# Predicted effects of VH and VL mutations on an antibody Fv against a MarR family transcriptional regulator

The target is a MarR family transcriptional regulator from Sphingomonas.

Target sequence: MYDDRQRRRDFVPAELLTDPAWDILLWVFIETEHGRRVTSLEAAVAAGVTNDIGLRWISALRKAGLVMPWWADDDSDAYVMLSDTGYRGMQRYLQPDA

Starting design, VH and VL, each numbered sequentially along its own chain: VH: EVQLVESGGGLIQPGGSLRLSCAASGLDIGRYFMSWVRQAPGKGLEWVSVIDLYGGIYYADSVKGRFTISRDNSKNTLYLQMNSLRAEDTAVYYCARFDLNTSSWGQGTLVTVSS VL: DIQMTQSPSSLSASVGDRVTITCQASQDKELVFNWYQQKPGKAPKLLIYDTYNLQTGVPSRFSGSGSGTDFTFTISSLQPEDIATYYCQQGGSPPETFGQGTRLEIK

Computed backbone of the complex, before any changes:
Amino acid sequence: MYDDRQRRRDFVPAELLTDPAWDILLWVFIETEHGRRVTSLEAAVAAGVTNDIGLRWISALRKAGLVMPWWADDDSDAYVMLSDTGYRGMQRYLQPDA
Amino acid sequence: EVQLVESGGGLIQPGGSLRLSCAASGLDIGRYFMSWVRQAPGKGLEWVSVIDLYGGIYYADSVKGRFTISRDNSKNTLYLQMNSLRAEDTAVYYCARFDLNTSSWGQGTLVTVSS
Amino acid sequence: DIQMTQSPSSLSASVGDRVTITCQASQDKELVFNWYQQKPGKAPKLLIYDTYNLQTGVPSRFSGSGSGTDFTFTISSLQPEDIATYYCQQGGSPPETFGQGTRLEIK
Repeated sequence: MYDDRQRRRDFVPAELLTDPAWDILLWVFIETEHGRRVTSLEAAVAAGVTNDIGLRWISALRKAGLVMPWWADDDSDAYVMLSDTGYRGMQRYLQPDA
Repeated sequence: EVQLVESGGGLIQPGGSLRLSCAASGLDIGRYFMSWVRQAPGKGLEWVSVIDLYGGIYYADSVKGRFTISRDNSKNTLYLQMNSLRAEDTAVYYCARFDLNTSSWGQGTLVTVSS
Repeated sequence: DIQMTQSPSSLSASVGDRVTITCQASQDKELVFNWYQQKPGKAPKLLIYDTYNLQTGVPSRFSGSGSGTDFTFTISSLQPEDIATYYCQQGGSPPETFGQGTRLEIK
């Protein structure tokens, strides 16, 4: 657990090394690898938090440059996507030394 | 280093067709939103089309029904099929990848639609 | 489609002046709002991403601000190499539209 959290510091600011922020990043990465979109509501569910709390974590991850919104046609809720920084960070963390 | 290289531009008569290609290296085009942006001589940037990593496809109103964006992930290449070309389609066409904190652009390929 | 209305269309200023360019989005969404610089014969270059953030390698005299539908790009002290056309752009909803551009010249 501690070693895993230290490797996350390579690309995630320390103030975002929390279970909900990490769970959001991980879920968005997993779904992206399977070609599926994740809404803000789905990300909050995956992180085990209320919608309001999930949106606050998503906003913080966006300010850290790790996620971004994507508004598809006619949607009332944005998708949450990894930025290149977020995607590459997750890829290196989950598949080190390929 | 990311490189995007457009090709397929040229001179064509109104009503004709052209297919633009954008060969990518240094990134996997299947993992990003890939776009075509054009710029008429002396004019501003105009978004033409985007294909997302989930297969969503979007067009500017000015090209809907005439242009088709596609990609071939095995060749790491983005395409723009342009049909029923008009004089107002004359522009440099850029292939671009947009991300939150980076963008990558090709050098552009000139399409001239003239009698 | 989200329209981006950029102002002014051209601007002339002296070296050392503070330069301000504004852009308005047609819809109030959580957009990713960016500023690009383009010099003649070159592809556009990203300067400011997501309203506030300076791209790596971009001088600190460039800045961005705004919220909702109203966004501002500022050069705190104009330099000769800043002669270019500047574009605002939204990146959070397809198609990712550009403002019409602001041509910046030195007096």

All structures and binding effects described here are computed predictions, and none has been measured.

## Step 1: VH Asp99Ser and VL Glu30Gln

In the starting design, VH Asp99 in CDR-H3 lay against target Ser83 and Asp84 and hydrogen-bonded to the backbone of Asp84, although its negative charge sat close to that of the Asp84 side chain. VL Glu30 in CDR-L1 formed a salt bridge with target Arg62, and its backbone hydrogen-bonded to Trp71.

Predicted affinity was essentially unchanged, and the starting design remained the working design. Ser99 kept the hydrogen bond to the Asp84 backbone, and VH Arg97 gained a salt bridge with Asp84. Gln30 lost the charge pairing with Arg62, keeping only a backbone hydrogen bond to it. Relief of like charge at Asp84 may have offset the lost salt bridge.

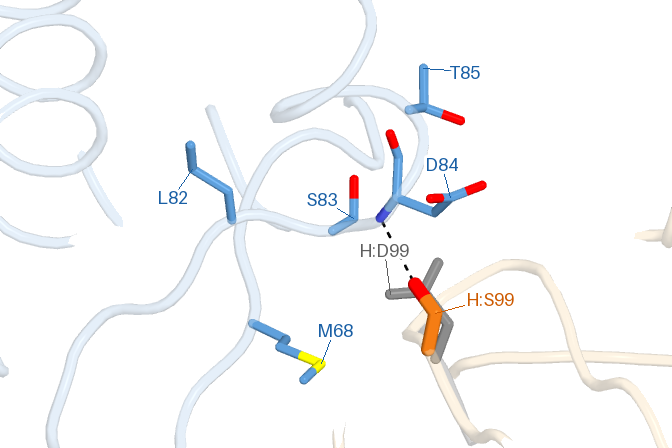
VH Asp99Ser beside target Ser83 and Asp84, with the old side chain in gray, the new one in orange and target residues in blue. Only one of the repeated predictions is pictured each time, with dashes for its possible hydrogen bonds; some don't hold up in repeat predictions, and the text doesn't count them.

## Step 2: VH Tyr58Phe, VL Lys29Ile and VL Gly91Phe

VH Tyr58 in CDR-H2 made only marginal contact with target Arg37, Trp70, Ala72 and Asp73. VL Lys29 in CDR-L1 rested on Trp71, while VL Gly91 in CDR-L3 was just within reach of Trp70.

The triple mutant was predicted to bind better and became the working design. Phe58 sat more firmly against Ala72 and Asp73, and Phe91 reached Met68. Ile29 had no lasting target contact, and VL Ser93 and Glu96 lost interactions with Trp71 and Trp70. The new hydrophobic contact between Phe91 and Met68 probably helped, but the three mutations were not separated.

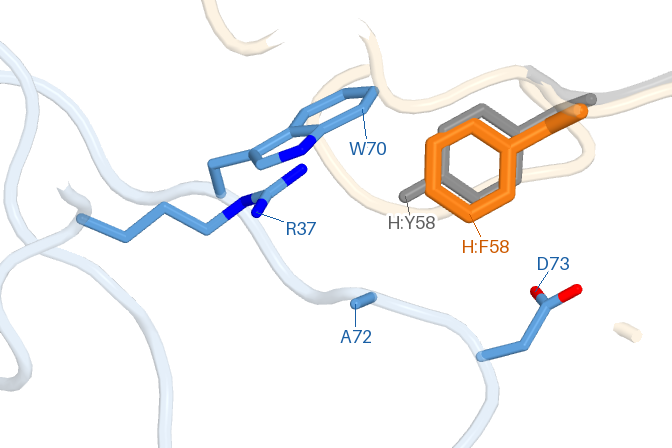
VH Tyr58Phe near target Arg37, Trp70, Ala72 and Asp73.

## Step 3: VH Tyr54Val and VL Asp50Gly

VH Tyr54 in CDR-H2 covered target Gly35, Arg36, Arg37 and Met81. VL Asp50 in CDR-L2 formed a salt bridge with Arg62.

By the score, this pair was inferior, and the working design was retained. Val54 still touched the same residues and added Thr32, but Gly50 made no lasting contact with the target. Backbone hydrogen bonds from VL Glu30 and Leu31 also disappeared. The lost negative charge opposite Arg62 is a likely contributor, though the smaller side chain at position 54 may have mattered too.

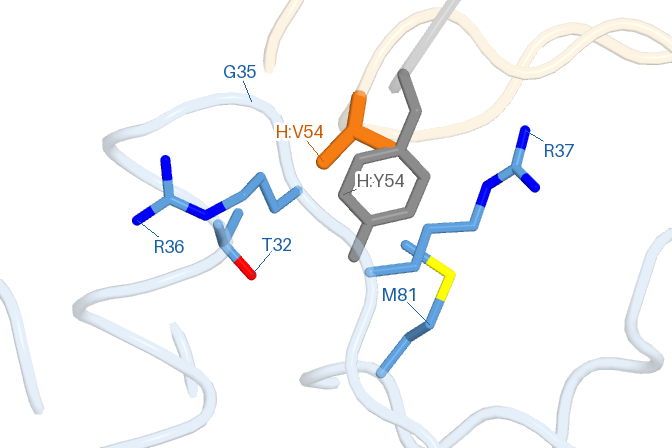
VH Tyr54Val near target Thr32, Gly35, Arg36, Arg37 and Met81.

## Step 4: VH Tyr32Lys, Asp99Trp and Leu100Ile

VH Tyr32 in CDR-H1 hydrogen-bonded to target Asp84 and Arg88. In CDR-H3, Asp99 contacted Ser83 and Asp84, and Leu100 filled a site lined by Gly65, Met68 and Ser83.

Predicted affinity decreased sharply, so the working design stayed in place. The model did not settle on a reliable placement for this variant, leaving no new contacts to interpret. Trp is far larger than Asp and may not have fitted beside Ser83 and Asp84, but any of the three mutations could have contributed.

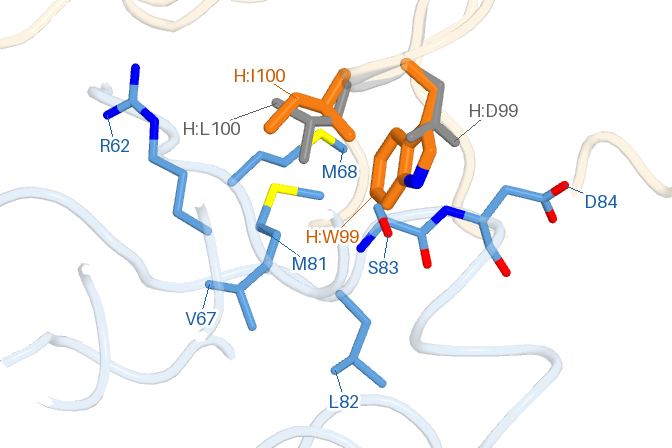
VH Asp99Trp and Leu100Ile laid onto the earlier design's pose, near target Met68, Ser83 and Asp84.

## Step 5: VH Leu100Val and Asn101Asp

VH Leu100 again occupied the site formed by target Gly65, Met68 and Ser83. Its neighbor Asn101 made only slight contact with Thr85.

This variant was predicted to bind much worse and was not carried forward. Asp101 gained a hydrogen bond to Thr85, and VH Arg97 gained a salt bridge with Asp84. Val100, however, kept only the Met68 contact, and the VL Glu30 backbone hydrogen bond to Trp71 was lost. The shorter Val side chain probably filled the site less well, and the added polar interactions did not compensate.

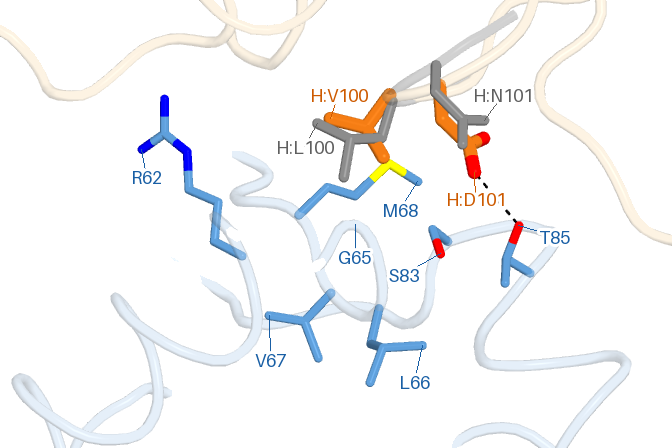
VH Leu100Val and Asn101Asp near target Gly65, Met68, Ser83 and Thr85.

## Step 6: VL Val32Ile and Glu96Trp

VL Val32 in CDR-L1 lay against target Pro69. VL Glu96 in CDR-L3 had little contact with Trp70.

The pair was far inferior by the score, and the working design did not change. Both new side chains touched the target: Ile32 met Arg62 and Pro69, and Trp96 met Trp70. Yet backbone hydrogen bonds from VL Glu30, Leu31 and Gly92 were all lost. The bulk of Trp96 may have shifted the VL loops, although this pair alone cannot assign the loss.

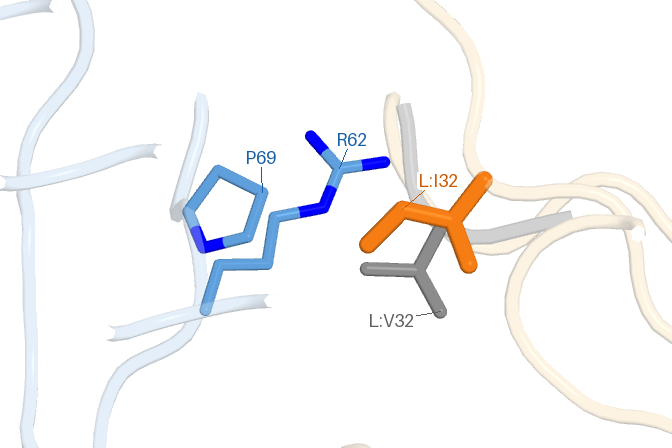
VL Val32Ile near target Arg62 and Pro69.

## Step 7: VH Asp99Tyr, VL Glu30Gln and VL Leu31Asn

VH Asp99 contacted target Ser83 and Asp84. VL Glu30 paired with Arg62 and hydrogen-bonded through its backbone to Trp71, while the backbone of VL Leu31 hydrogen-bonded to Arg62.

A large drop in predicted affinity followed, and the working design was kept. No dependable pose emerged, so the fate of these contacts is unknown. As with Trp in step 4, a bulky aromatic at position 99 may have been too large for the space beside Asp84. The two VL mutations remain possible contributors.

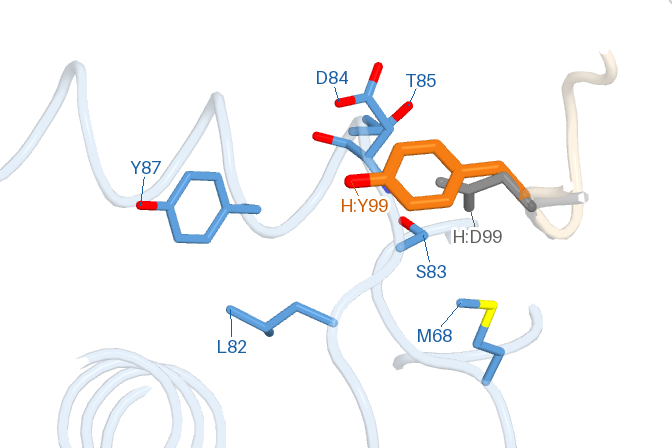
VH Asp99Tyr laid onto the earlier design's pose, near target Ser83, Asp84 and Tyr87.

## Step 8: VL Val32Trp, Phe91Met and Gly92Leu

VL Val32 touched target Pro69, and Phe91 lay against Met68. Gly92, also in CDR-L3, shared a backbone-to-backbone hydrogen bond with Trp71.

The triple mutant was predicted to bind far worse and was set aside. Its placement was too uncertain to give a list of contacts. Trp32 and Leu92 both added considerable bulk where small residues had been close to the target, which may have prevented a close fit. Their effects cannot be separated from that of Met91.

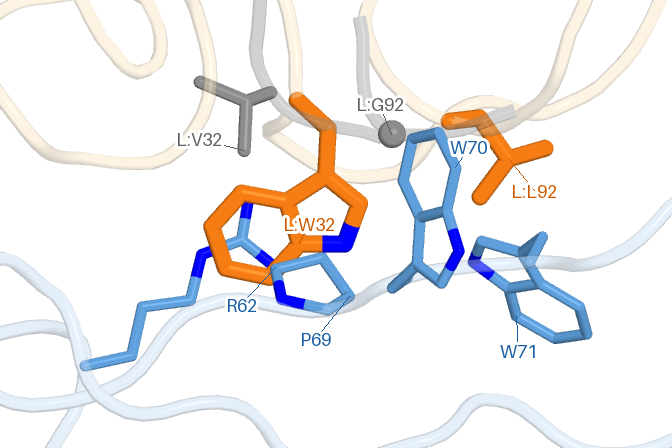
VL Val32Trp and Gly92Leu laid onto the earlier design's pose, near target Pro69, Trp70 and Trp71.

## Step 9: VH Arg97Met, VH Asn101Arg and VL Gly92Ala

VH Arg97 and Asn101 in CDR-H3 were at the edge of contact with target Asp84 and Thr85, respectively. VL Gly92 held its backbone hydrogen bond with Trp71.

Predicted affinity again fell by a large margin, leaving the working design as it was. The model gave no trustworthy arrangement of the new side chains. Replacing Arg97 removed a positive charge near the acidic Asp84, which may have been unfavorable, but the contribution of each mutation is unresolved.

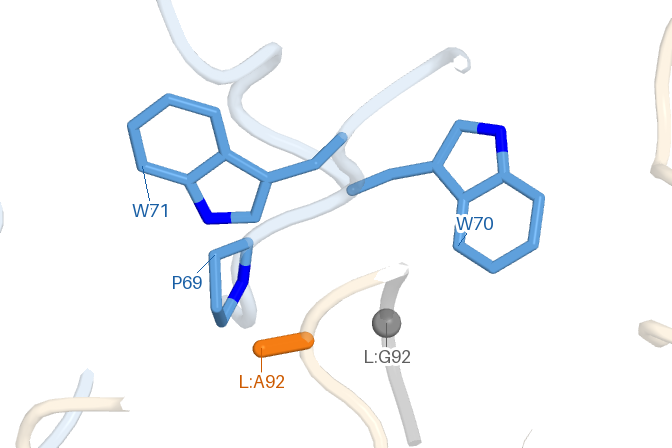
VL Gly92Ala laid onto the earlier design's pose, near target Pro69, Trp70 and Trp71.

## Step 10: VH Tyr54Phe and Gly56Ser

Both positions are in CDR-H2. VH Tyr54 covered target Gly35, Arg36, Arg37 and Met81, whereas Gly56 only grazed Arg37.

The double mutant was superior by the score and became the new working design. Phe54 kept all the Tyr54 contacts and added Thr32, while Ser56 formed a hydrogen bond to Arg37. Retaining a broad aromatic surface while adding a polar partner for Arg37 plausibly explains the gain, without showing which mutation mattered more.

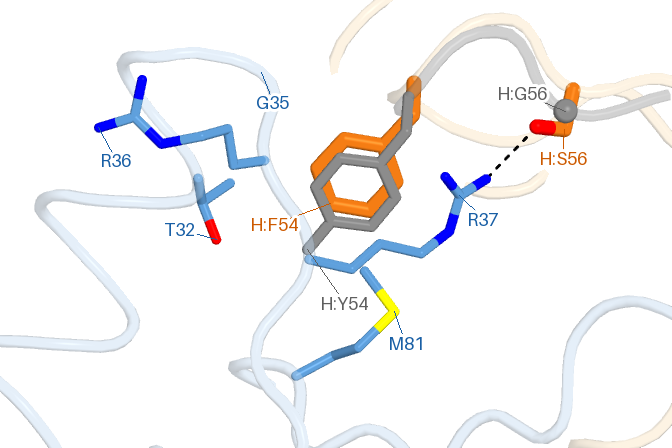
VH Tyr54Phe and Gly56Ser near target Thr32, Gly35, Arg36, Arg37 and Met81.

## Step 11: VL Tyr52Asp and Gly92Tyr

VL Tyr52 in CDR-L2 had no lasting contact with the target. VL Gly92 was still joined to target Trp71 by a backbone hydrogen bond.

This variant was predicted to bind far worse, and the working design stood. Asp52 remained out of contact. Tyr92 lost the hydrogen bond and only skimmed Trp71; the VL Leu31 backbone hydrogen bond to Arg62 also vanished. The large side chain at position 92 probably disrupted the close backbone approach, although Tyr52Asp was not tested alone.

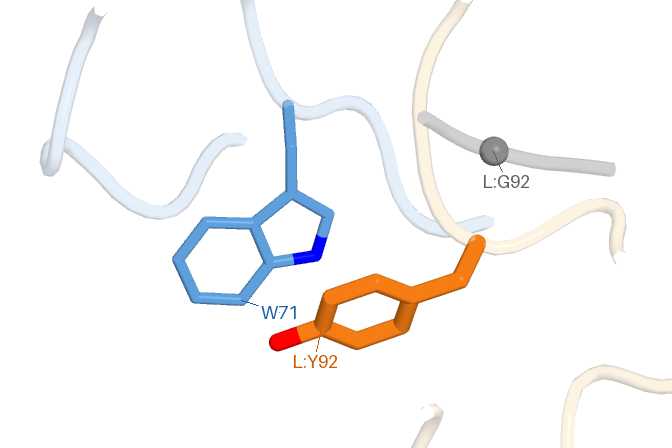
VL Gly92Tyr at target Trp71, with the old binder laid onto the new pose.

## Step 12: VH Leu53Ile and VL Gly92Asn

VH Leu53 in CDR-H2 rested on target Met81. VL Gly92 made the same backbone hydrogen bond with Trp71.

The pair scored far below the working design, which was therefore retained. Ile53 preserved the Met81 contact. Asn92 lost the backbone hydrogen bond, VL Pro94 moved from Trp70 to Trp71, and VH Leu100 lost Ser83. Adding a side chain at position 92 is the likelier source of the disruption, but Leu53Ile cannot be excluded.

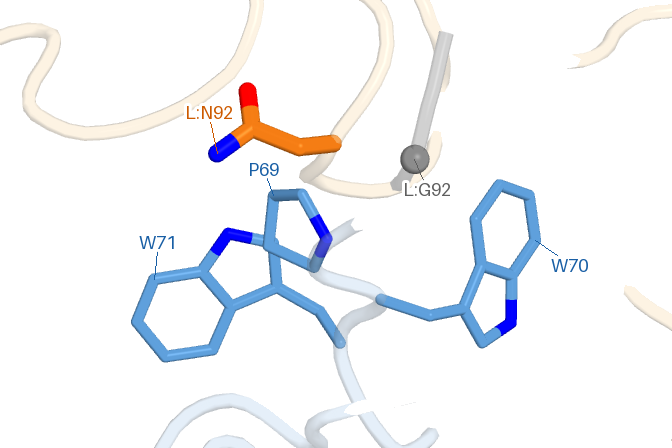
VL Gly92Asn near target Pro69, Trp70 and Trp71.

## Step 13: VH Arg31Glu and VL Asp50Glu

VH Arg31 in CDR-H1 lay against target Tyr87. VL Asp50 formed its salt bridge with Arg62.

Predicted affinity decreased greatly, and neither mutation was adopted. No reliable pose was available to show what replaced the old contacts. Arg31Glu reversed a charge on the side of the interface near acidic Asp84, which may have been unfavorable. Asp50Glu preserved the charge but lengthened the side chain, and its separate effect is unknown.

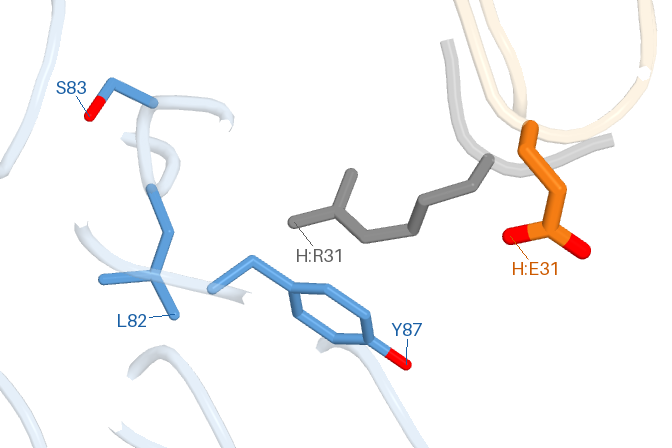
VH Arg31Glu near target Leu82, Ser83 and Tyr87.

## Step 14: VH Phe33Pro and VL Val32Ile

VH Phe33 in CDR-H1 contacted target Met68, Trp70 and Met81. VL Val32 lay against Pro69.

The double mutant was predicted to bind better and replaced the working design. Pro33 kept Trp70 and Met81 but gave up Met68; Ile32 contacted both Met68 and Pro69, and VL Phe91 added Trp70. Some contacts from VH Tyr32, Phe54 and Asp99 were lost. The larger hydrophobic Ile may have helped cover Met68, but the contacts do not fully explain the gain.

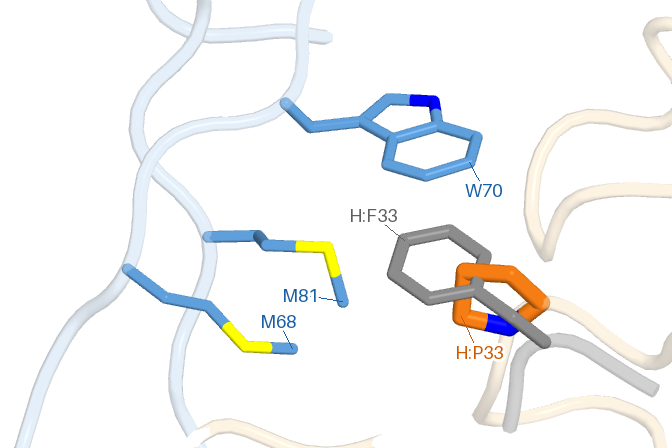
VH Phe33Pro near target Met68, Trp70 and Met81.

## Step 15: VH Asp28Pro and Phe58Tyr

VH Asp28 in CDR-H1 had no lasting target contact. VH Phe58 lay against target Ala72.

The score showed no meaningful difference, so the working design was unchanged. Pro28 also stayed clear of the target. Tyr58 exchanged the Ala72 contact for contact and a hydrogen bond with Asp73. The polar gain may simply have balanced the hydrophobic loss.

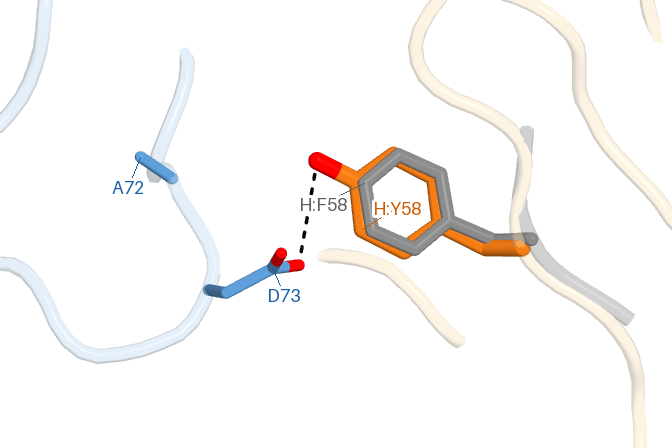
VH Phe58Tyr near target Ala72 and Asp73.

## Final design

The best design was the one from step 14, predicted to bind far better than the start. It carried VH Phe33Pro, Tyr54Phe, Gly56Ser and Tyr58Phe, with VL Lys29Ile, Val32Ile and Gly91Phe.

Final design, VH and VL: VH: EVQLVESGGGLIQPGGSLRLSCAASGLDIGRYPMSWVRQAPGKGLEWVSVIDLFGSIFYADSVKGRFTISRDNSKNTLYLQMNSLRAEDTAVYYCARFDLNTSSWGQGTLVTVSS VL: DIQMTQSPSSLSASVGDRVTITCQASQDIELIFNWYQQKPGKAPKLLIYDTYNLQTGVPSRFSGSGSGTDFTFTISSLQPEDIATYYCQQFGSPPETFGQGTRLEIK

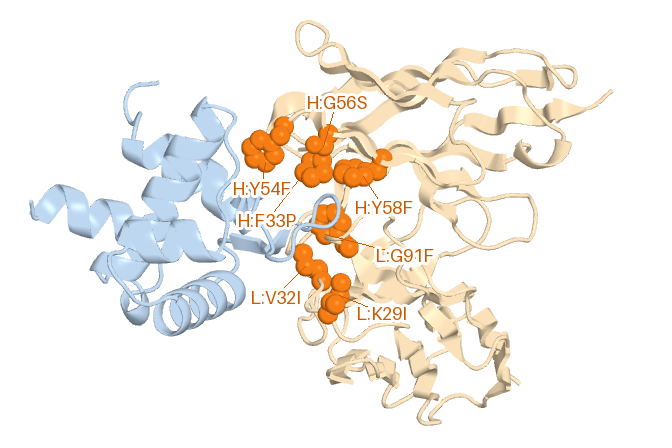
The whole final complex, with the target in pale blue, the binder in pale orange and side chains that differ from the start as orange spheres.

## What this target wants from a binder

The predictions favored a hydrophobic center bordered by matched charges. Around target Met68, Pro69, Trp70 and Met81, VL Ile32 and Phe91 and VH Pro33 and Leu53 supplied nonpolar contact. VH Leu100 fitted beside Gly65 and Met68; both variants with a branched replacement there fared far worse, though always alongside other mutations.

At VH position 54, an aromatic side chain suited the surface around Gly35, Arg36 and Arg37, with Ser56 adding a hydrogen bond to Arg37. Position 58 accepted either Phe or Tyr. Acidic residues matched the basic sites: VH Asp52 paired with Arg37, and VL Asp50 with Arg62. Both variants altered at Asp50 were worse, again in combination.

Near target Glu33, Asp84 and Tyr87, the predictions favored keeping VH Arg31 and Tyr32. At VH position 99, small Asp or Ser was tolerated, while variants with Trp or Tyr were much worse. VL Gly92 is best left alone: all four replacements appeared in far weaker variants, and where a pose was available, its backbone hydrogen bond to Trp71 was gone.

The main things to avoid are therefore bulk at VH 99 and any side chain at VL 92, along with loss of the acidic partner for Arg62. Because mutations were tested together, these remain predicted preferences, not isolated effects.